The target is gluconate 2-dehydrogenase (acceptor) from Hymenobacteraceae.

Target sequence: MALAFGSLLALPAWADSWSATSIQSLKSYLSSEQEALLAEITETILPATNTPGAKDLKIYTFVHKMIADCYEPEVQENVVKGLATAEQLAKQTYAKTFATCDTKQREEILTTMEISIDPNWASFYKLVKDLTLQGYLTSEYYLTNHTNYKMIPGHFYGCVPAPTPQAQLQK

Starting binder sequence: SFFEYILGMIFELIQLAKGASEEEKREYFEIAYNLIKILTKRPKNAKKVKEILKEAKKELGPEEQKEVDKMINYVEEVEKKNQ

The predicted pose of the binder on its target:
Amino acid sequence: MALAFGSLLALPAWADSWSATSIQSLKSYLSSEQEALLAEITETILPATNTPGAKDLKIYTFVHKMIADCYEPEVQENVVKGLATAEQLAKQTYAKTFATCDTKQREEILTTMEISIDPNWASFYKLVKDLTLQGYLTSEYYLTNHTNYKMIPGHFYGCVPAPTPQAQLQK
Amino acid sequence: SFFEYILGMIFELIQLAKGASEEEKREYFEIAYNLIKILTKRPKNAKKVKEILKEAKKELGPEEQKEVDKMINYVEEVEKKNQ
Repeated sequence: MALAFGSLLALPAWADSWSATSIQSLKSYLSSEQEALLAEITETILPATNTPGAKDLKIYTFVHKMIADCYEPEVQENVVKGLATAEQLAKQTYAKTFATCDTKQREEILTTMEISIDPNWASFYKLVKDLTLQGYLTSEYYLTNHTNYKMIPGHFYGCVPAPTPQAQLQK
Repeated sequence: SFFEYILGMIFELIQLAKGASEEEKREYFEIAYNLIKILTKRPKNAKKVKEILKEAKKELGPEEQKEVDKMINYVEEVEKKNQ
């Protein structure tokens, strides 16, 4: 038996907040509508293919929490404004919500923000893109499929838990 | 807080390197380093990030300690720029 290797290392006292329960609820930084829009933007950046997309992996939750907890208020405010801008561009350009735009229309909206001379638009896009990619790289899906990472029940699940297995849904 | 959850993830990634292949070790360290860069965008977070890195270093072999020292040096440079 690997008892010496099966025991958990003694953690520092401040580590008690590392459990999965420390991420169980969001403070209400974004409205549900704003978070739904963020989810669609992350899916446009990292779409489902033969691998899960950003929505399936719930990467928008990682992006939301990182901005809420790890960035300064002016960045947080620029994200709220950037979400509103993305919706306004969808309305003005296509008479749609962002969610009802097709993939090419969504990409054109995000490109407009990326290449804008307004640095707030460009910084919004760059931040969301960078955090979307980081959320993927720290997801349970990525770690278990690209490393020998093993989920430890009740302890760590990666920064974004893997989606429910599809076999369960087919029954 | 989510900040503290990310500190825990950094610590665990570093500990996972202890038994990993060279390829997996590089991956764990790169992910940890990217998270450190994000957290230290707020310079006030640098002290706690350094504390976790020093703690994570304690039971590593010499090669892994060198990689963690690079992370500590990065955080110390961020602190210097904000003094």

All structures and binding effects described here are model predictions, and experiments might show something different.

The first step combines M9K and L16M in helix 1 of the binder with L60V in a loop, and the variant ranks better than the starting design. M9 rests against target G158, whereas K9 only grazes target T138 and Y149. M16 keeps the contact with target Y149, and position 60 stays off the interface. Elsewhere, binder F3 gains packing against target C70, while binder L35 loses target Q134. No single mutation can be credited, and all three pass into the parent, the best design so far, on which the next variant is built.

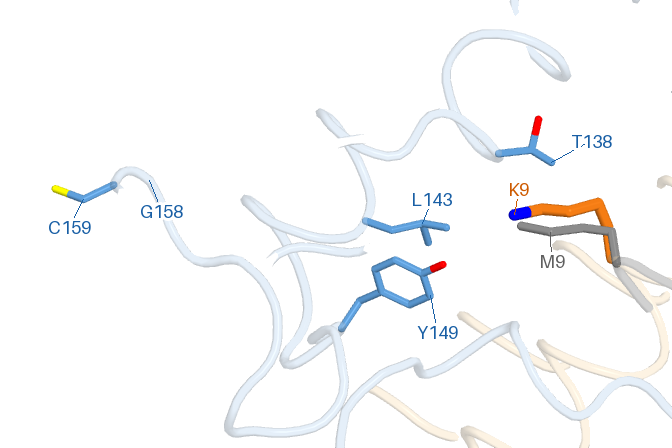
M9K near target T138, Y149 and G158, with the old side chain in gray, the new one in orange and target residues in blue. The close-ups each come from a single predicted structure, whose polar contacts are dashed; the text goes by what most predictions agree on, which may be fewer bonds.

The second step pairs F3L in helix 1 with I31F in helix 2, and predicted binding is much weaker. F3 lies against target C70 and makes a backbone hydrogen bond to target D69, but L3 holds no lasting contact. F31 keeps target L137 and also reaches Y142, and the binder shifts. A ring may be too bulky at 31, or needed at 3, but the two effects cannot be separated.

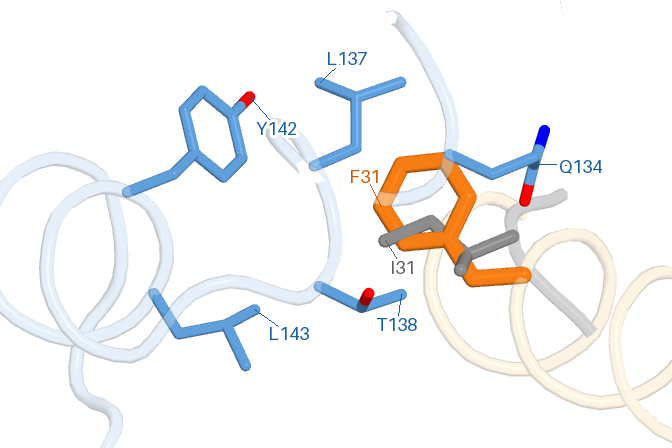
I31F among target Q134, L137, T138 and Y142.

I6M in helix 1, together with N45M in helix 3, scores below the parent. Either side chain at 6 sits against target F62 and M66, and neither at 45 engages the target. Binder R42 does lose its hydrogen bond to the backbone of target Y71. Flexible methionine may fill the hydrophobic site less well than branched isoleucine, though the contacts explain little.

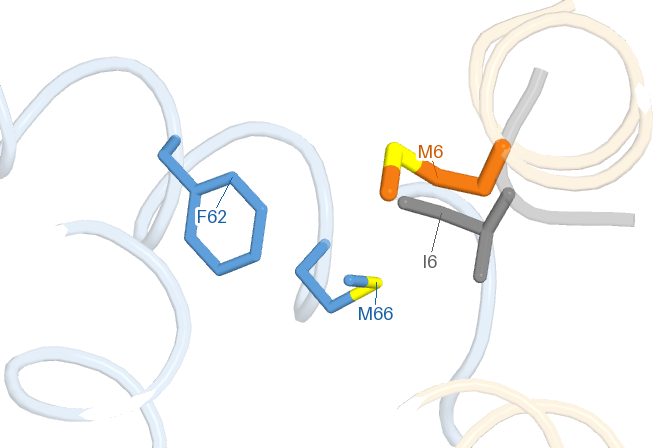
I6M beside target F62 and M66.

The next step introduces S1A and F2W at the N-terminal end and N34V in helix 2, with a large predicted loss. The variant cannot be placed reliably, so only the parent's contacts offer clues. There, S1 is marginal, N34 meets target Q134, and F2 is surrounded by target L26, F62, K65, M66 and D69. Tryptophan may be too large for that site, while valine removes an amide from beside a polar partner.

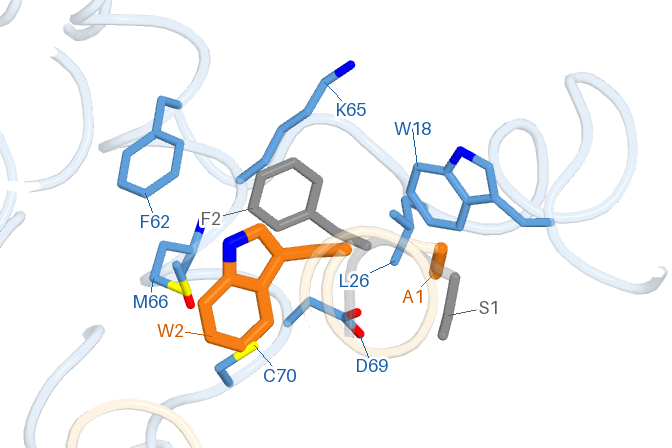
F2W and S1A near target L26, F62, K65, M66 and D69, with the variant superposed on the parent's pose.

E4K, alone in helix 1, ranks about level with the parent and is not retained. The glutamate's hydrogen bond to target S17 disappears, the lysine finds no steady partner, and binder F3 loses its packing against target C70. Since even a charge reversal is tolerated, position 4 appears to contribute little, and neither lost contact seems essential.

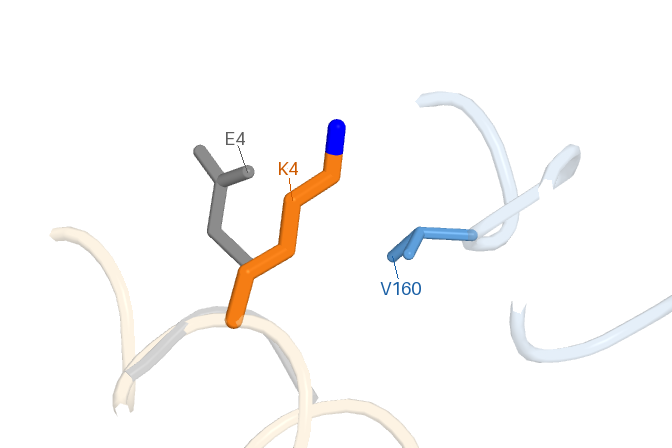
E4K and target V160, with the parent superposed on the new pose.

With E12L in helix 1 and E24Q in helix 2, the design scores far below the parent. E12 hydrogen-bonds to target Y149, which leucine cannot do, and L12 lies against target F5 instead. Position 24 exchanges target T147 and N148 for H146, bonding to its backbone. The binder moves, and its R42 no longer packs against target E72. Both mutations remove a negative charge, and either could account for the result.

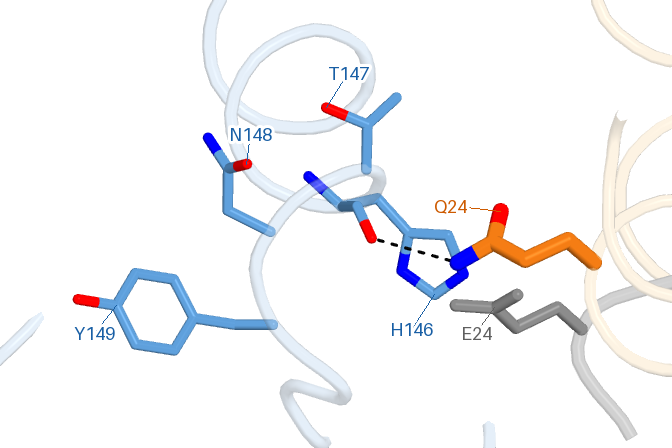
E24Q alongside target H146, T147 and N148.

The seventh step makes I6Y, E27L in helix 2 and R42E in the following loop, and it ranks far worse. Y6 still meets target F62 and M66, but L27 gives up a hydrogen bond to target Y142 and only brushes that residue. R42 forms a salt bridge with target E72 and hydrogen bonds to the backbone of D69 and Y71, whereas E42, in a shifted pose, scarcely reaches D69 and C70. Placing a carboxylate near two acidic target residues is a plausible cause, though it is not tested alone.

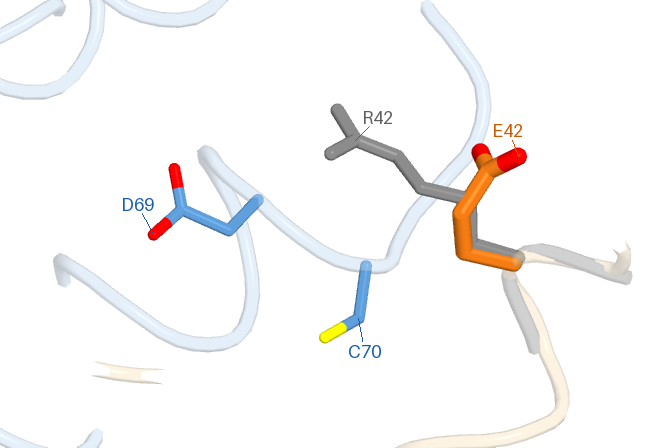
R42E near target D69 and C70, with the parent overlaid on the new pose.

Q15N, L35S and E55D, in helices 1, 2 and 3 respectively, weaken predicted binding greatly and leave the binder's placement uncertain. In the parent, Q15 has no regular partner, L35 contacts target T138, and E55 contacts target W14. L35S is the least conservative of the three and the likeliest culprit, since a small polar serine would leave much of the leucine's space unfilled.

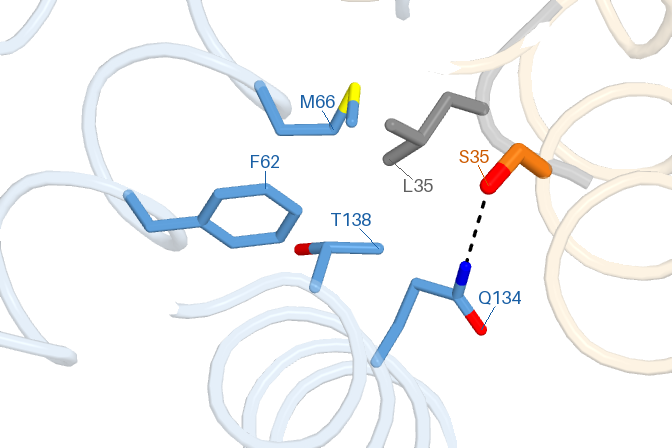
L35S among target F62, M66, Q134 and T138.

Combining F3H and L13E in helix 1 with K41R in helix 2 brings a large predicted loss, and no trustworthy complex emerges. The parent's F3, L13 and K41 lie against target C70, L143 and Y71, respectively. A charge beside the hydrophobic L143 would probably be costly, although the more polar ring at 3 or the larger cation at 41 may also contribute.

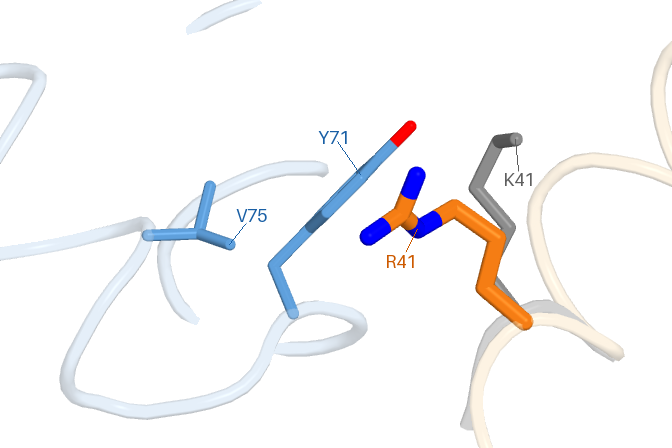
K41R near target Y71 and V75, with the variant overlaid on the parent's pose.

The tenth step, F2M with I31L and L35N, ranks far worse than the parent. With no dependable structure for the variant, the explanation rests on what is replaced: the ring against target F62 and M66, the isoleucine against L137 and the leucine against T138. Methionine and leucine preserve hydrophobicity but alter shape, and asparagine adds polarity, so packing may suffer at several sites at once.

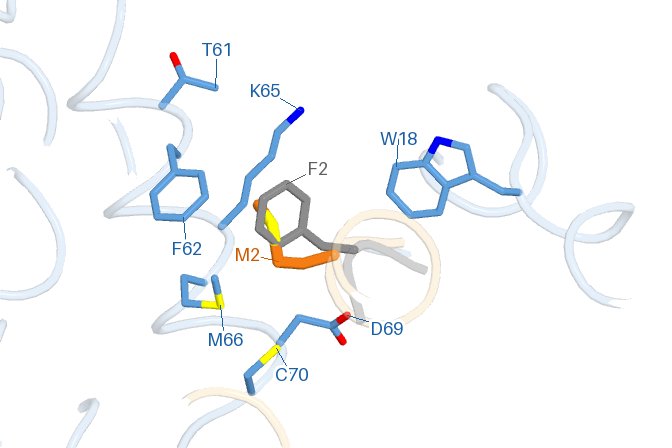
F2M near target F62, K65, M66 and D69, with the variant placed on the parent's pose.

K41Q, a single mutation at the end of helix 2, yields a predicted gain. Lysine and glutamine both lie against target Y71, and no other contact changes, so the contacts do not explain the improvement. A neutral amide may simply suit the edge of the tyrosine better than a charged amine does. Q41 becomes part of the parent.

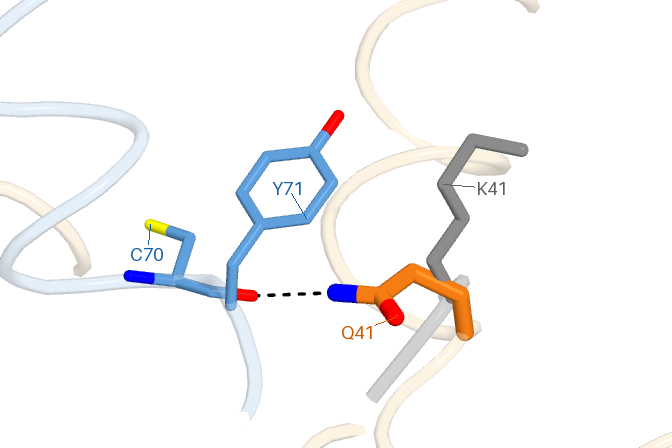
K41Q beside target C70 and Y71.

On this new parent, F11N in helix 1 and I31D in helix 2 make predicted binding much weaker, with no well-defined arrangement on the target. F11 ordinarily nestles among target P12, W14 and W18, and I31 covers target L137. Both replacements put small polar groups at hydrophobic contacts, and burying an aspartate against leucine is likely to be especially unfavorable.

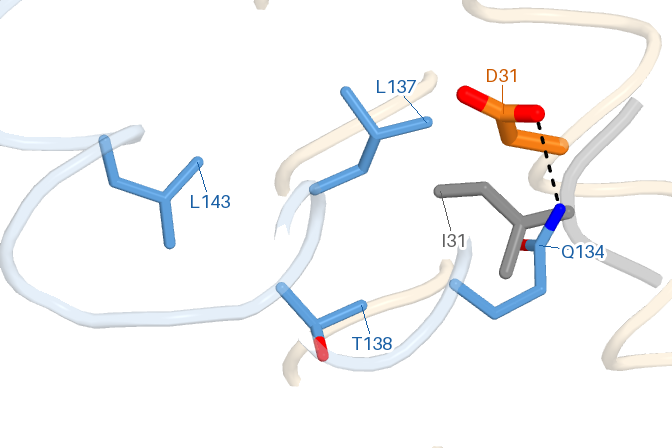
I31D among target Q134, L137, T138 and L143.

The variant carrying Y5R in helix 1 and N34Y in helix 2 scores far below the parent, and its position on the target is unresolved. In the parent, Y5 touches target I23 and N34 touches target Q134. Arginine would bring charge to a nonpolar neighbor, while tyrosine may crowd a site that holds a small amide. Either could be responsible.

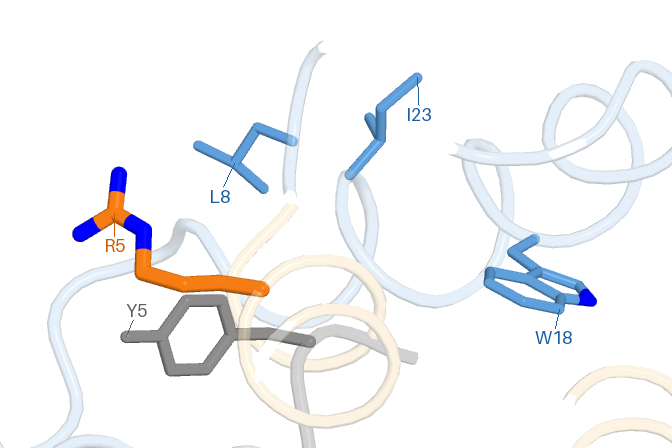
Y5R near target L8, W18 and I23.

The fourteenth step joins L7M in helix 1 to N34T, and it ranks worse. M7 lacks the leucine's contact with target W18, while T34 stays against target Q134. As the pose changes, binder E4 parts from target S17 and binder R42 from target C70. Threonine, being β-branched, may suit the helix or its partner less well. Valine, tyrosine and threonine at 34 all accompany losses, but always alongside other mutations.

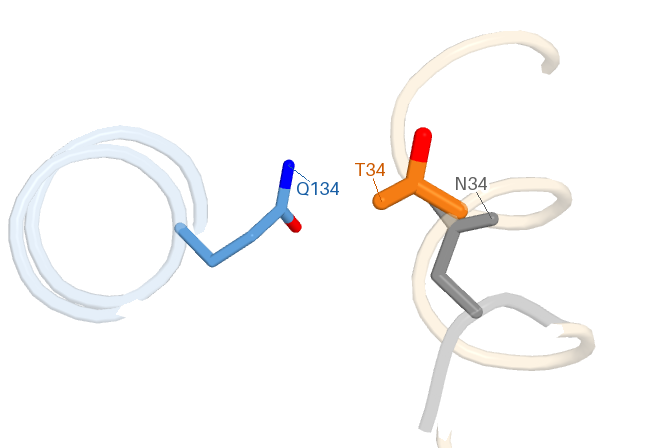
N34T beside target Q134.

E27R, made alone, produces a predicted loss. E27 both packs against and hydrogen-bonds to target Y142, whereas R27 turns to target T147 and the backbone of H146. Binder Y28 gains target Y149, but binder L13 loses target L143. The new contacts apparently do not repay the old ones, which suggests a preference for a hydrogen-bond acceptor facing Y142, consistent with the earlier variant containing E27L.

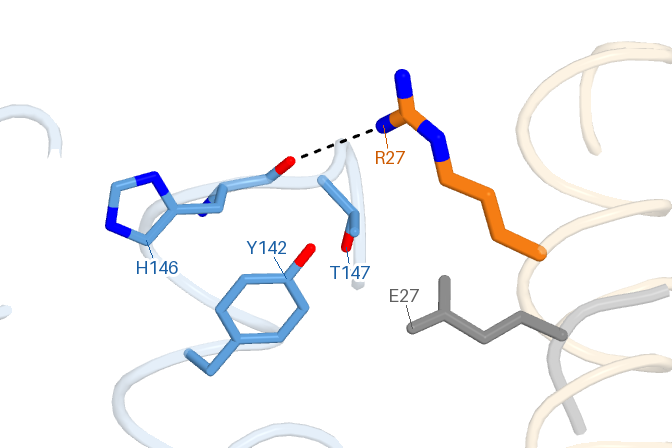
E27R with target Y142, H146 and T147.

Predicted binding for the pair E4L and E24R is weaker than the parent's. L4 cannot keep the hydrogen bond to target S17, and position 24 moves from target T147 to H146, bonding to its backbone as the binder shifts. Because E4K loses the same S17 bond without penalty, E24R is the more probable cause. Q24 forms that backbone bond too, also in a losing variant, so a new hydrogen bond is no assurance of a gain.

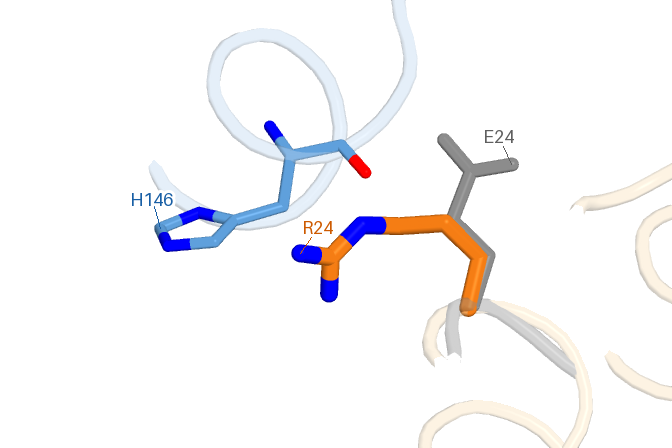
E24R and target H146, with the parent superposed on the new pose.

L7Y in helix 1 with Y28F in helix 2 scores above the parent, and both mutations are kept. Y7 has no persistent contact, so the leucine's packing against target W18 appears dispensable. Without the hydroxyl, F28 loses a hydrogen bond to target T147 but lies against both H146 and T147. The binder resettles, with its F2 releasing target L26 and D69 while its F3 gains target K65, M66 and D69. This redistributed aromatic packing may underlie the gain, though neither mutation is isolated.

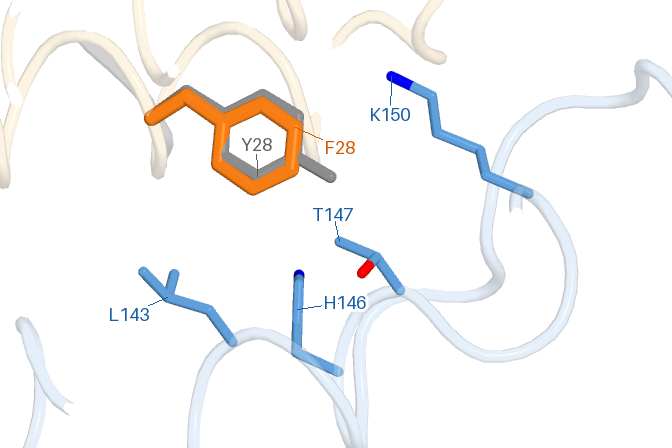
Y28F among target L143, H146, T147 and K150, with the parent overlaid on the new pose.

This variant is the best design overall. It carries L7Y, M9K, L16M, Y28F, K41Q and L60V, ranks far better than the starting design, and has a confidently predicted interface.

Final binder sequence: SFFEYIYGKIFELIQMAKGASEEEKREFFEIAYNLIKILTQRPKNAKKVKEILKEAKKEVGPEEQKEVDKMINYVEEVEKKNQ

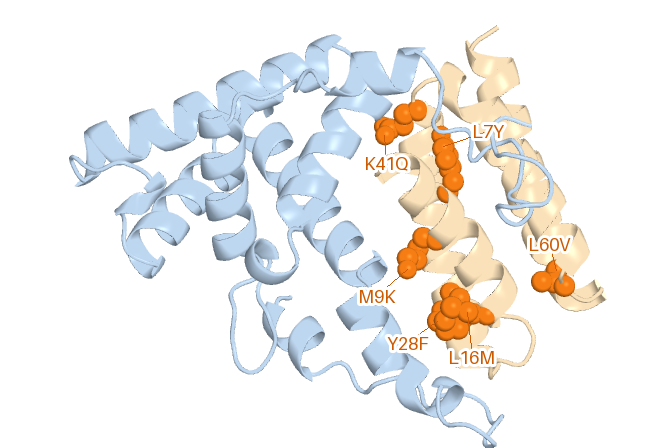
The final complex, with the target in pale blue, the binder in pale orange and side chains that differ from the start as orange spheres.

The predictions favor a binder that covers two largely helical patches of the target with hydrophobic side chains. On the first, binder F2, F3, I6 and I38 together cover target F62, K65, M66 and C70, with phenylalanine apparently preferred at 2 and 3 and isoleucine at 6. On the second, aliphatic L13, I31 and L35 meet target L143, L137 and T138, respectively, and the ring of F28 lies against target H146 and T147.

Around this core, the predictions favor matched polar groups. In the final model, binder E27 hydrogen-bonds to target Y142 and H146, and the neutral amides N34 and Q41 bond to target Q134 and Y71. Binder K9, R42 and K44 form salt bridges with target E140, E72 and D69, respectively. Glutamate at 27 and glutamine at 41 have the support of single mutations, while the other preferences, including glutamate at 24, are inferred from combined mutations or from contacts alone. Position 4 tolerates a charge reversal.

The changes to avoid, on the same predicted evidence, are polar or charged residues at binder positions 13, 31 and 35, larger rings at 2, 6, 31 and 34, arginine at 24 or 27, and an acidic residue at 42, where it would face the target's own negative charges.